User: Which surface of this archaeal archease does the minibinder cover?

Target: MTRFEFFDHTADIGIIAYGRSLEEAFESAALAVFEVMTDTSKIEYKVEVEIEEIGSDLENLLYRWIESLLVYYDSDLLLFGKFKVSIDLNNMTLKGKAYGEKFNPEKHERRTVVKAMTYHEMLISQNDGTYILRFVVDI

Starting binder: MSEAERARRRRIAMAVRRLLYAVERLQERGLVGLALLLVRLIREILRLLAAGEDDEESVLFYRRLFDRVDRAEGKVRERRREQERRRRRR

Modelled complex:
Amino acid sequence: MTRFEFFDHTADIGIIAYGRSLEEAFESAALAVFEVMTDTSKIEYKVEVEIEEIGSDLENLLYRWIESLLVYYDSDLLLFGKFKVSIDLNNMTLKGKAYGEKFNPEKHERRTVVKAMTYHEMLISQNDGTYILRFVVDI
Amino acid sequence: MSEAERARRRRIAMAVRRLLYAVERLQERGLVGLALLLVRLIREILRLLAAGEDDEESVLFYRRLFDRVDRAEGKVRERRREQERRRRRR
């Protein structure tokens, strides 16, 4: 008789981000991603990075925006707590700035690492002047 | 560590993420065997890049990338099992 089995389990986290503009919603999405990993209120803005992305469509632009931020965590252990985004929908380009500092285990809460942005359940919509971004990140 | 090494690590991390995106696109198109081959190739390349990088920061950097590759491989393997179940049901 079989007493137990093991199977792959993906612990994903869903995010719904809001903004009064598309740019604010992209900023909220980035903040939510870092809030998964740590208490963003404890992040000081000692470092500024600039990100430029071109997307094939708006969903891809959101994907690339989040992934570019995660690259800085991978390479430099940078945590970001403030963002400024400008989007040109005619060219489907994004220019962004992210502000933060290197992860410090004496200062920053270690919650869960966000490993990847995904297209699963991604939805970008607008309701009553509010932009809504729904997406899932892998942890 | 130097700015040059940080920039190198950013380039490596970006390349891995872009390649893993390609893995996801392949499996979404049903090309699961190619997706599995690609993710395994990415892992071998990371092993070569990590070889001899024994300081703590390098070990942690490459471990973060290996963890991401492991997750991507797990998803591809799950997709392959699903395809095999469908063929058996017909």

Model: The binder's first and third helices lie over the target helix running from N60 to D76, and reach neighboring strands and loops around the target's D12, K115, Y119 and D138. All structures and binding outcomes here are computed, not measured.

User: Binder R10 touches the target's V71, Y72 and S75 and forms a salt bridge with D76, while binder D67 grazes K115. Could R10->D + D67->Y boost affinity?

Model: No, predicted binding falls sharply, and the variant has no reliable pose. An aspartate facing the target's D76 would turn attraction into repulsion, though either swap could be responsible.

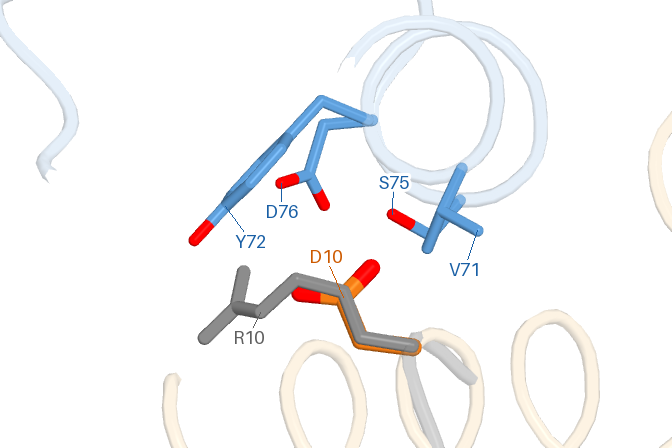
R10->D overlaid on the earlier pose near target V71, Y72, S75 and D76, with the old side chain gray, the new one orange and target residues blue. Only one of the repeated predictions is pictured each time, with dashes for its possible hydrogen bonds; some don't hold up in repeat predictions, and the text doesn't count them.

User: Binder R64 hydrogen-bonds to the backbone of target D74 and rests against L77. Does R64->V loosen the hold?

Model: Yes, the predicted hold is much weaker, with no dependable placement. Valine is short and has no side-chain donor, so it presumably cannot replace that bond.

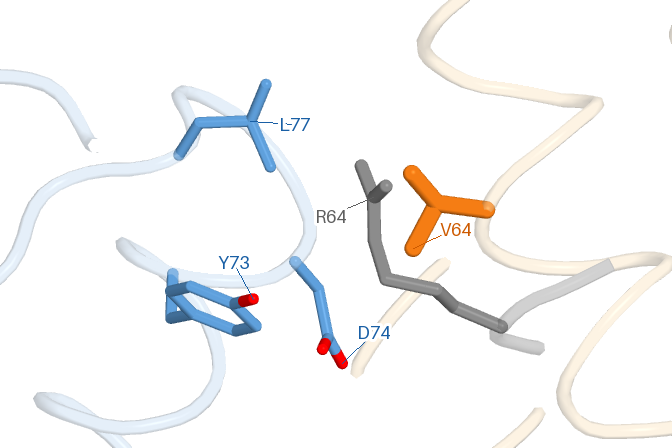
R64->V beside target Y73, D74 and L77.

User: Binder F61 lies against the target's D74 and S75. Is binding lost with F61->M + R64->M?

Model: Yes, modelled binding declines, and the pose is again uncertain. Methionine offers neither a flat ring nor arginine's hydrogen bonding, but this step cannot separate the two losses.

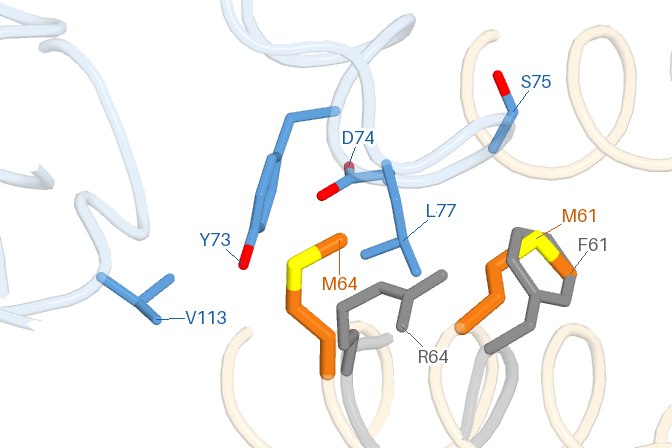
F61->M + R64->M overlaid on the earlier pose near target D74, S75 and L77.

User: Binder K75 forms a salt bridge with target D138. Can I order K75->E without worrying about losing binding?

Model: No, binding is expected to drop. No trustworthy pose emerges, but a glutamate facing that aspartate would probably be repelled.

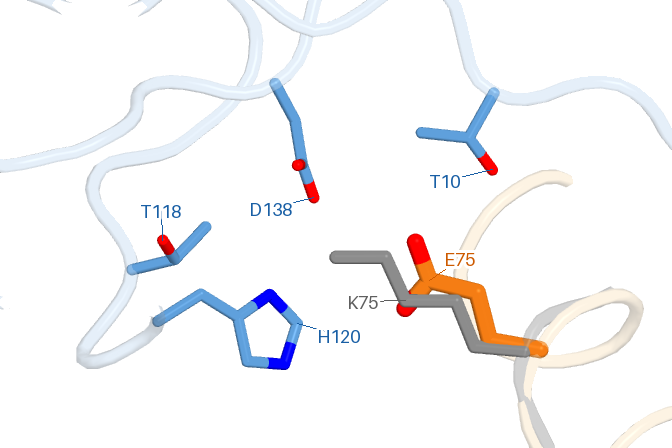
K75->E overlaid on the earlier pose near target T10, T118 and D138.

User: Binder E24 has no consistent contact with the target. Does E24->Q improve binding?

Model: Yes, the predicted gain is large, and this becomes the best design so far. Q24 settles against target T118 and hydrogen-bonds to the backbone of Y119, while binder K75 adds a salt bridge to target D12. The amide can donate a hydrogen bond, unlike a carboxylate, and is easier to bury, which may explain the gain.

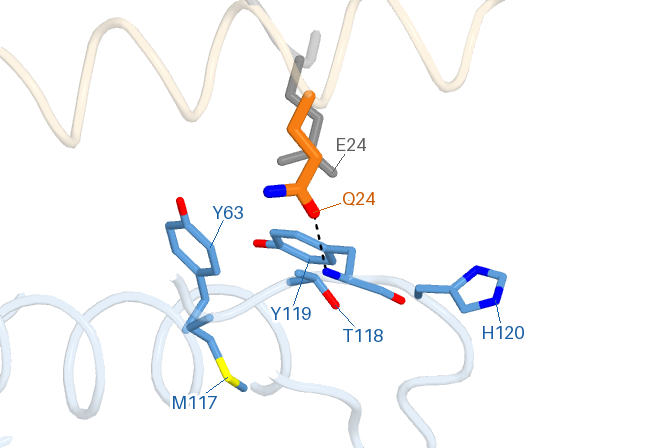
E24->Q beside target Y63, M117, T118 and Y119.

User: In that design, binder R18 pairs with target E53 but sits near the like-charged target R64. Is R18->W likely to strengthen binding?

Model: No, it is predicted to weaken it. W18 leans on the target's R64, but the salt bridge goes, as does binder M14's contact with target V71. The charge pair seems worth more than relief from the repulsion.

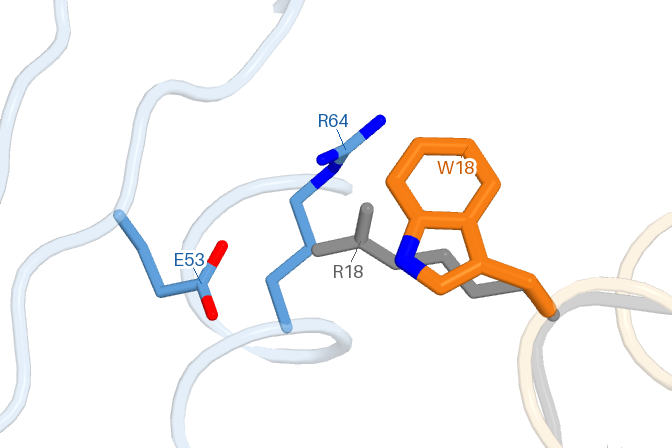
R18->W beside target E53 and R64.

User: Back to binder R64, with its bond to the target's D74 backbone and its contact with L77. Could R64->K raise affinity?

Model: No, predicted affinity drops steeply. Lysine keeps the bond and touches target Y73 and D74, but leaves L77, and binder Q24 loses its bond to target Y119. Charge and a donor are apparently not enough; arginine's broad, flat tip may matter.

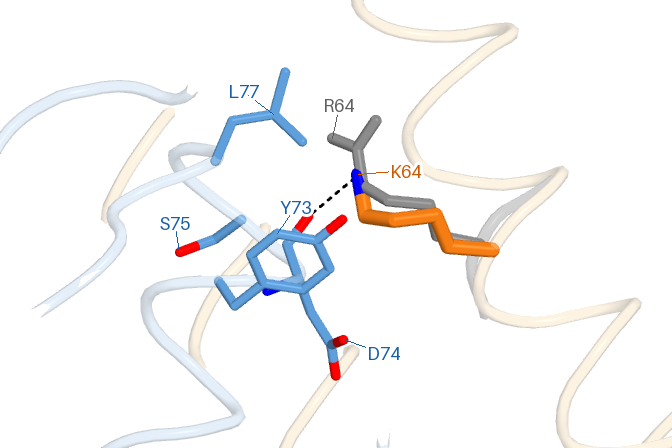
R64->K beside target Y73, D74, S75 and L77.

User: Binder R17 lies against target E67 and L70, forms salt bridges with E67 and D74, and bonds to the backbone of K115. Does R17->N reduce the hold?

Model: Yes, greatly, in the predictions. N17 touches only target E67. Binder A13, M14 and R18 pick up contacts, but the links from Q24 to target Y119 and from L65 to target D74 disappear. Asparagine is probably too small to span this site.

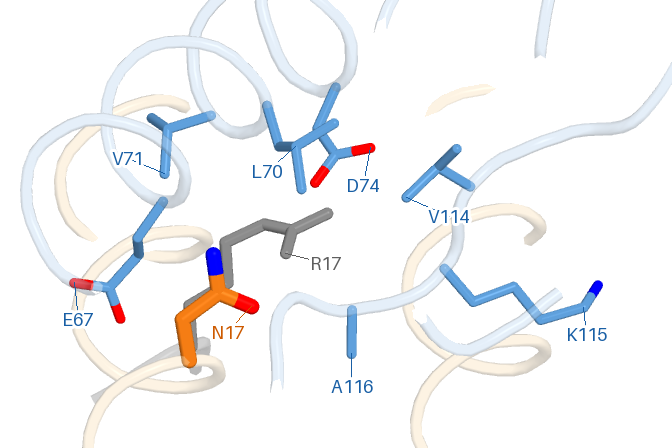
R17->N beside target E67, L70, V71, D74 and K115.

User: Binder R9 touches target S75, and binder M14 touches S68 and V71. Is binding lost with R9->W + M14->K?

Model: No, predicted binding rises, so both swaps join Q24 in the best design so far. W9 stays on target S75, and K14 forms a salt bridge with target E53. The broader ring or the new charge pair could be helping; neither is tested alone.

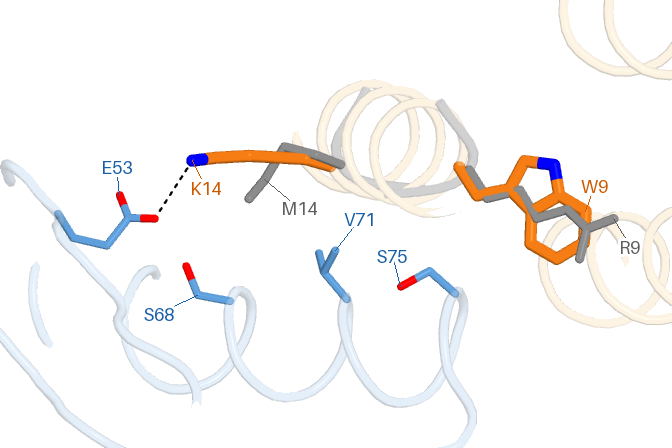
R9->W + M14->K beside target E53, S68, V71 and S75.

User: Binder F61 still covers target D74 and S75. Can I order F61->A and expect to keep binding?

Model: No, modelled binding drops. A61 makes no lasting contact. Binder R6, W9 and A13 gain contacts, but K14 loses target E53, and R17 loses L70 and the K115 backbone. The ring probably helps seat the binder on the end of the target helix.

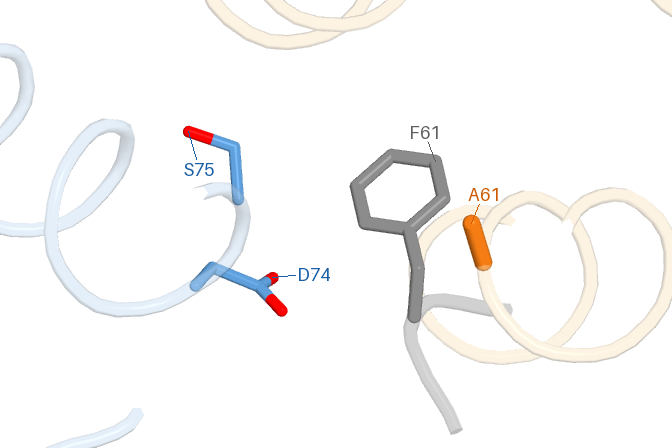
F61->A beside target D74 and S75.

User: Binder R6 bonds to the backbone of target S75 and touches D76, with the positive K102 nearby. Does R6->E improve binding?

Model: No, it makes predicted binding worse. E6 pairs with target K102, but gives up the backbone bond and puts a negative charge by D76. Binder K14 and D67 also lose their salt bridges. One new charge pair apparently cannot cover those costs.

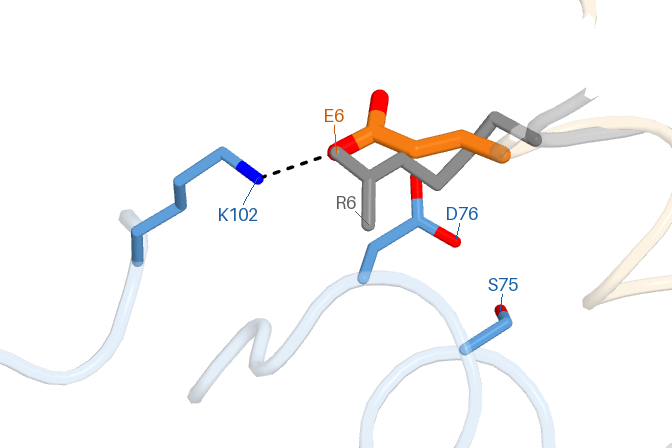
R6->E beside target S75, D76 and K102.

User: Binder R64 still contacts the target's D74 backbone and L77. With W9 and K14 in place, is R64->K likely to strengthen binding?

Model: No, the computed loss is large here too. Lysine again keeps target D74 and misses L77. Binder R68 gains a bond to the target's K115 backbone, while binder D67 loses K115. The repeat supports a need for arginine's shape.

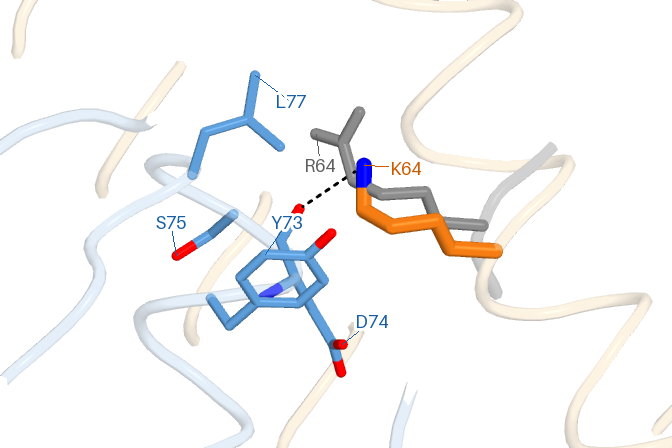
R64->K beside target Y73, D74, S75 and L77.

User: Binder K14 pairs with target E53. Binder R71 pairs with target D12, touches K115 and bonds to the backbone of I139. Could K14->Y + R71->W boost affinity?

Model: No, it is predicted to reduce binding severely. Y14 rests on target V71, and W71 on T10, K115 and D138. Both salt bridges and the I139 bond vanish, as does binder R18's bridge to target E53. Aromatic bulk seems a poor substitute for these polar links, though the blame cannot be divided.

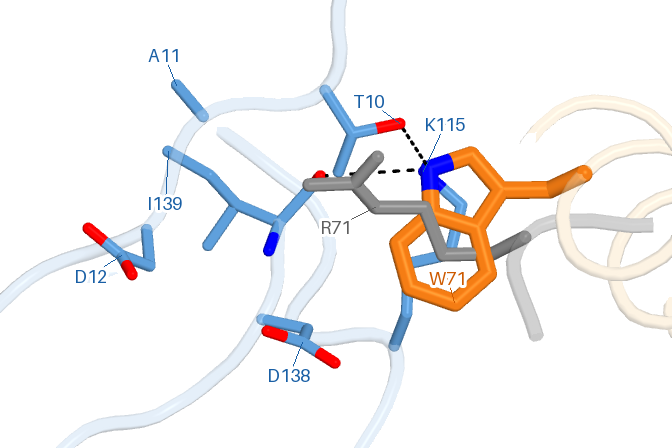
R71->W beside target T10, D12, K115, D138 and I139.

User: Binder R17 still reaches target E67, L70, D74 and the K115 backbone. Does R17->H weaken the hold?

Model: No, the modelled hold becomes firmer, and H17 is carried into the best design so far. It nestles against target E67, L70 and V71 and hydrogen-bonds to D74. Binder Q24 adds a bond to target Y63, and R25 and R68 gain contacts, although R10 and D67 lose some. A compact polar ring may fit this partly hydrophobic spot better than arginine while covering more of it than asparagine.

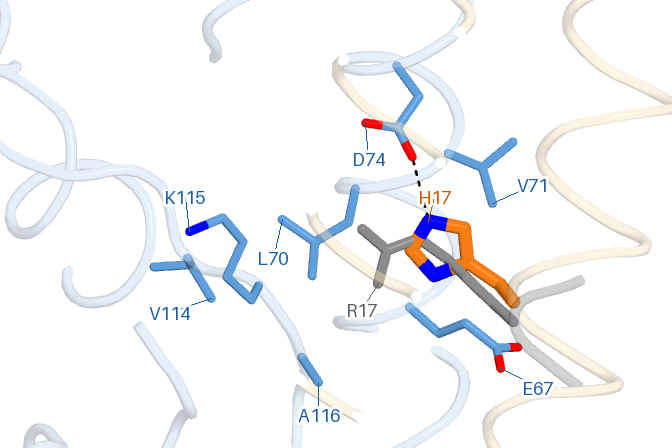
R17->H beside target E67, L70, V71 and D74.

User: Binder Y21 bonds to target N60 and lies against Y63 and Y119. Is binding lost with Y21->H?

Model: No, it is predicted to be preserved, without a gain, so Y21 stays. H21 touches both target tyrosines and bonds to Y119 instead of N60; binder R25 also bonds to Y119. Either polar ring seems adequate.

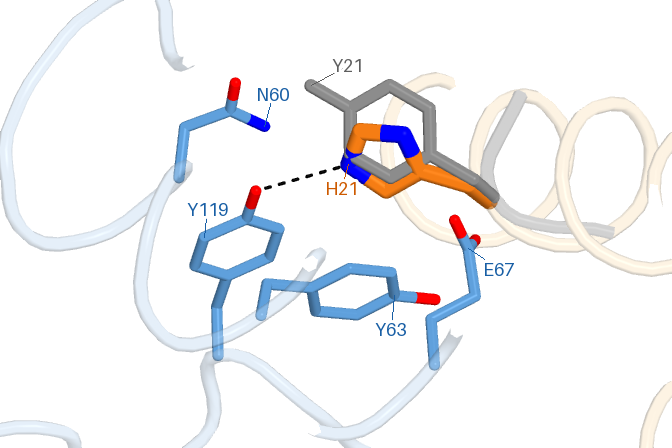
Y21->H beside target N60, Y63 and Y119.

User: Neither binder F66 nor R81 keeps a contact with the target. Can I order F66->L + R81->E without losing binding?

Model: Yes, binding is expected to hold steady. The new residues also stay clear of the target, which probably explains it. The swaps are not kept.

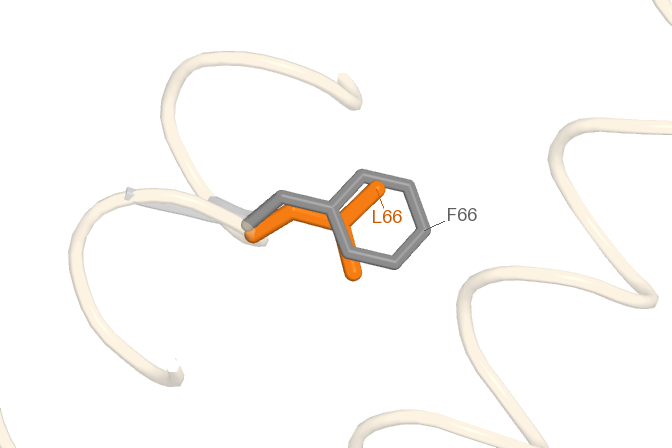
F66->L, with no target residue close enough to draw.

User: Binder R18 now pairs with target E53 and E67 while touching target R64, and binder K75 pairs with D12 and D138. Does R18->L + K75->L improve binding?

Model: No, computed binding gets worse. L18 only brushes target R64 and E67, L75 rests on T10, and binder R71 loses its bridge to target D12. Removing positive charge from both acidic patches is the likely cost, consistent with the earlier single swaps at these positions.

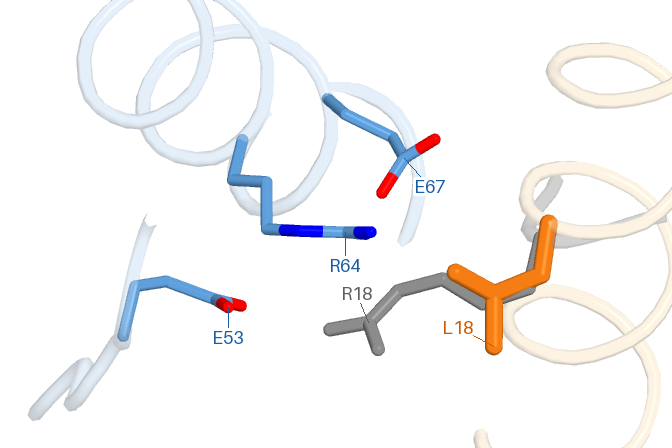
R18->L beside target E53, R64 and E67.

User: Binder H17 sits against target E67, L70 and V71 and bonds to D74. Is H17->Y likely to strengthen binding?

Model: No, it is expected to weaken it. Tyrosine keeps those contacts, but binder Y21 loses its bond to target N60, and binder R68 loses its packing on D74 and its bond to the V114 backbone. The larger ring may nudge its neighbors out of place.

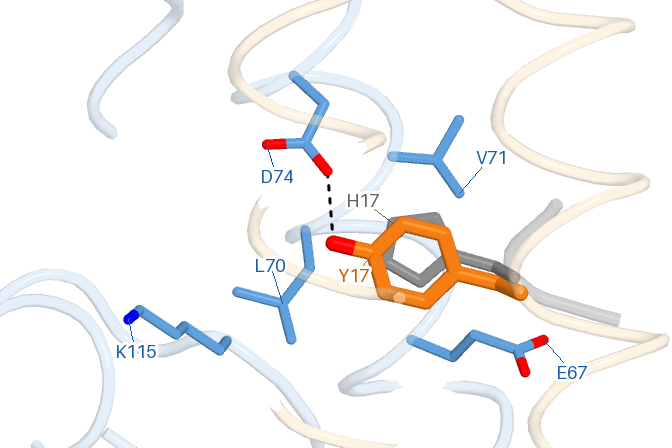
H17->Y beside target E67, L70, V71 and D74.

User: Binder R71 still contacts target D12, K115 and the I139 backbone. Could R71->K boost affinity?

Model: No, predicted binding stays level, and R71 remains. Lysine preserves all three interactions and also lies against target D138 and I139. A long, positive side chain seems sufficient here, unlike at binder position 64.

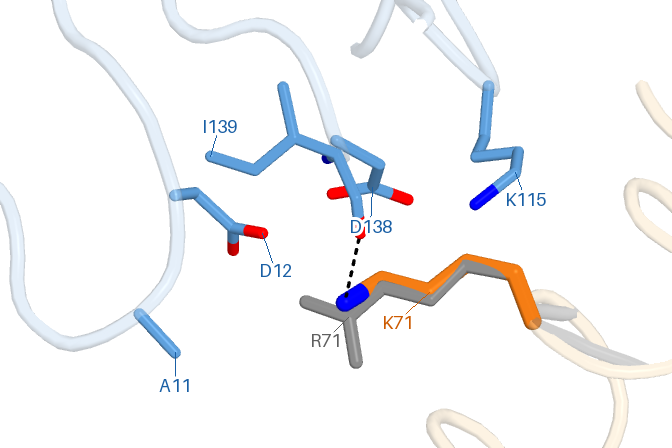
R71->K beside target D12, K115, D138 and I139.

User: Which design comes out best overall?

Model: The one carrying R9->W + M14->K + R17->H + E24->Q. Its predicted binding is far better than the starting binder's, and its interface is modelled with confidence.

Final binder: MSEAERARWRRIAKAVHRLLYAVQRLQERGLVGLALLLVRLIREILRLLAAGEDDEESVLFYRRLFDRVDRAEGKVRERRREQERRRRRR

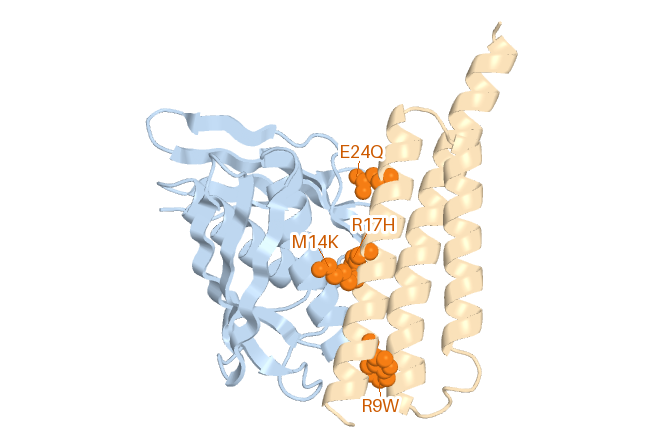
The whole final complex, with the target pale blue, the binder pale orange and the side chains that differ from the start as orange spheres.

User: What does this target want from a binder?

Model: The predictions favor a binder that closely surrounds the target's D74. Binder position 64 wants arginine, reaching the D74 backbone and L77, with phenylalanine at 61 covering D74 and S75. Histidine does best among the residues tried at 17. Binder R68 also grips target D74 and K115, although it is never varied.

At the target's Y63, T118 and Y119, the predictions favor neutral glutamine at binder 24 and a polar ring, tyrosine or histidine, at 21. Binder W9 and K14 help as a pair, but K14 touches target V71 in the final model, so its salt bridge to E53 is not dependable.

Around the edges, they favor positive side chains facing the target's acids: binder R6 and R10 by D76, R18 by E53 and E67, arginine or lysine at 71 by D12, and K75 by D12 and D138. They argue against making those positions acidic or hydrophobic, though some of that evidence comes from paired swaps. Also avoid shrinking binder 61 to alanine, putting asparagine or tyrosine at 17, and replacing binder R64, even with lysine.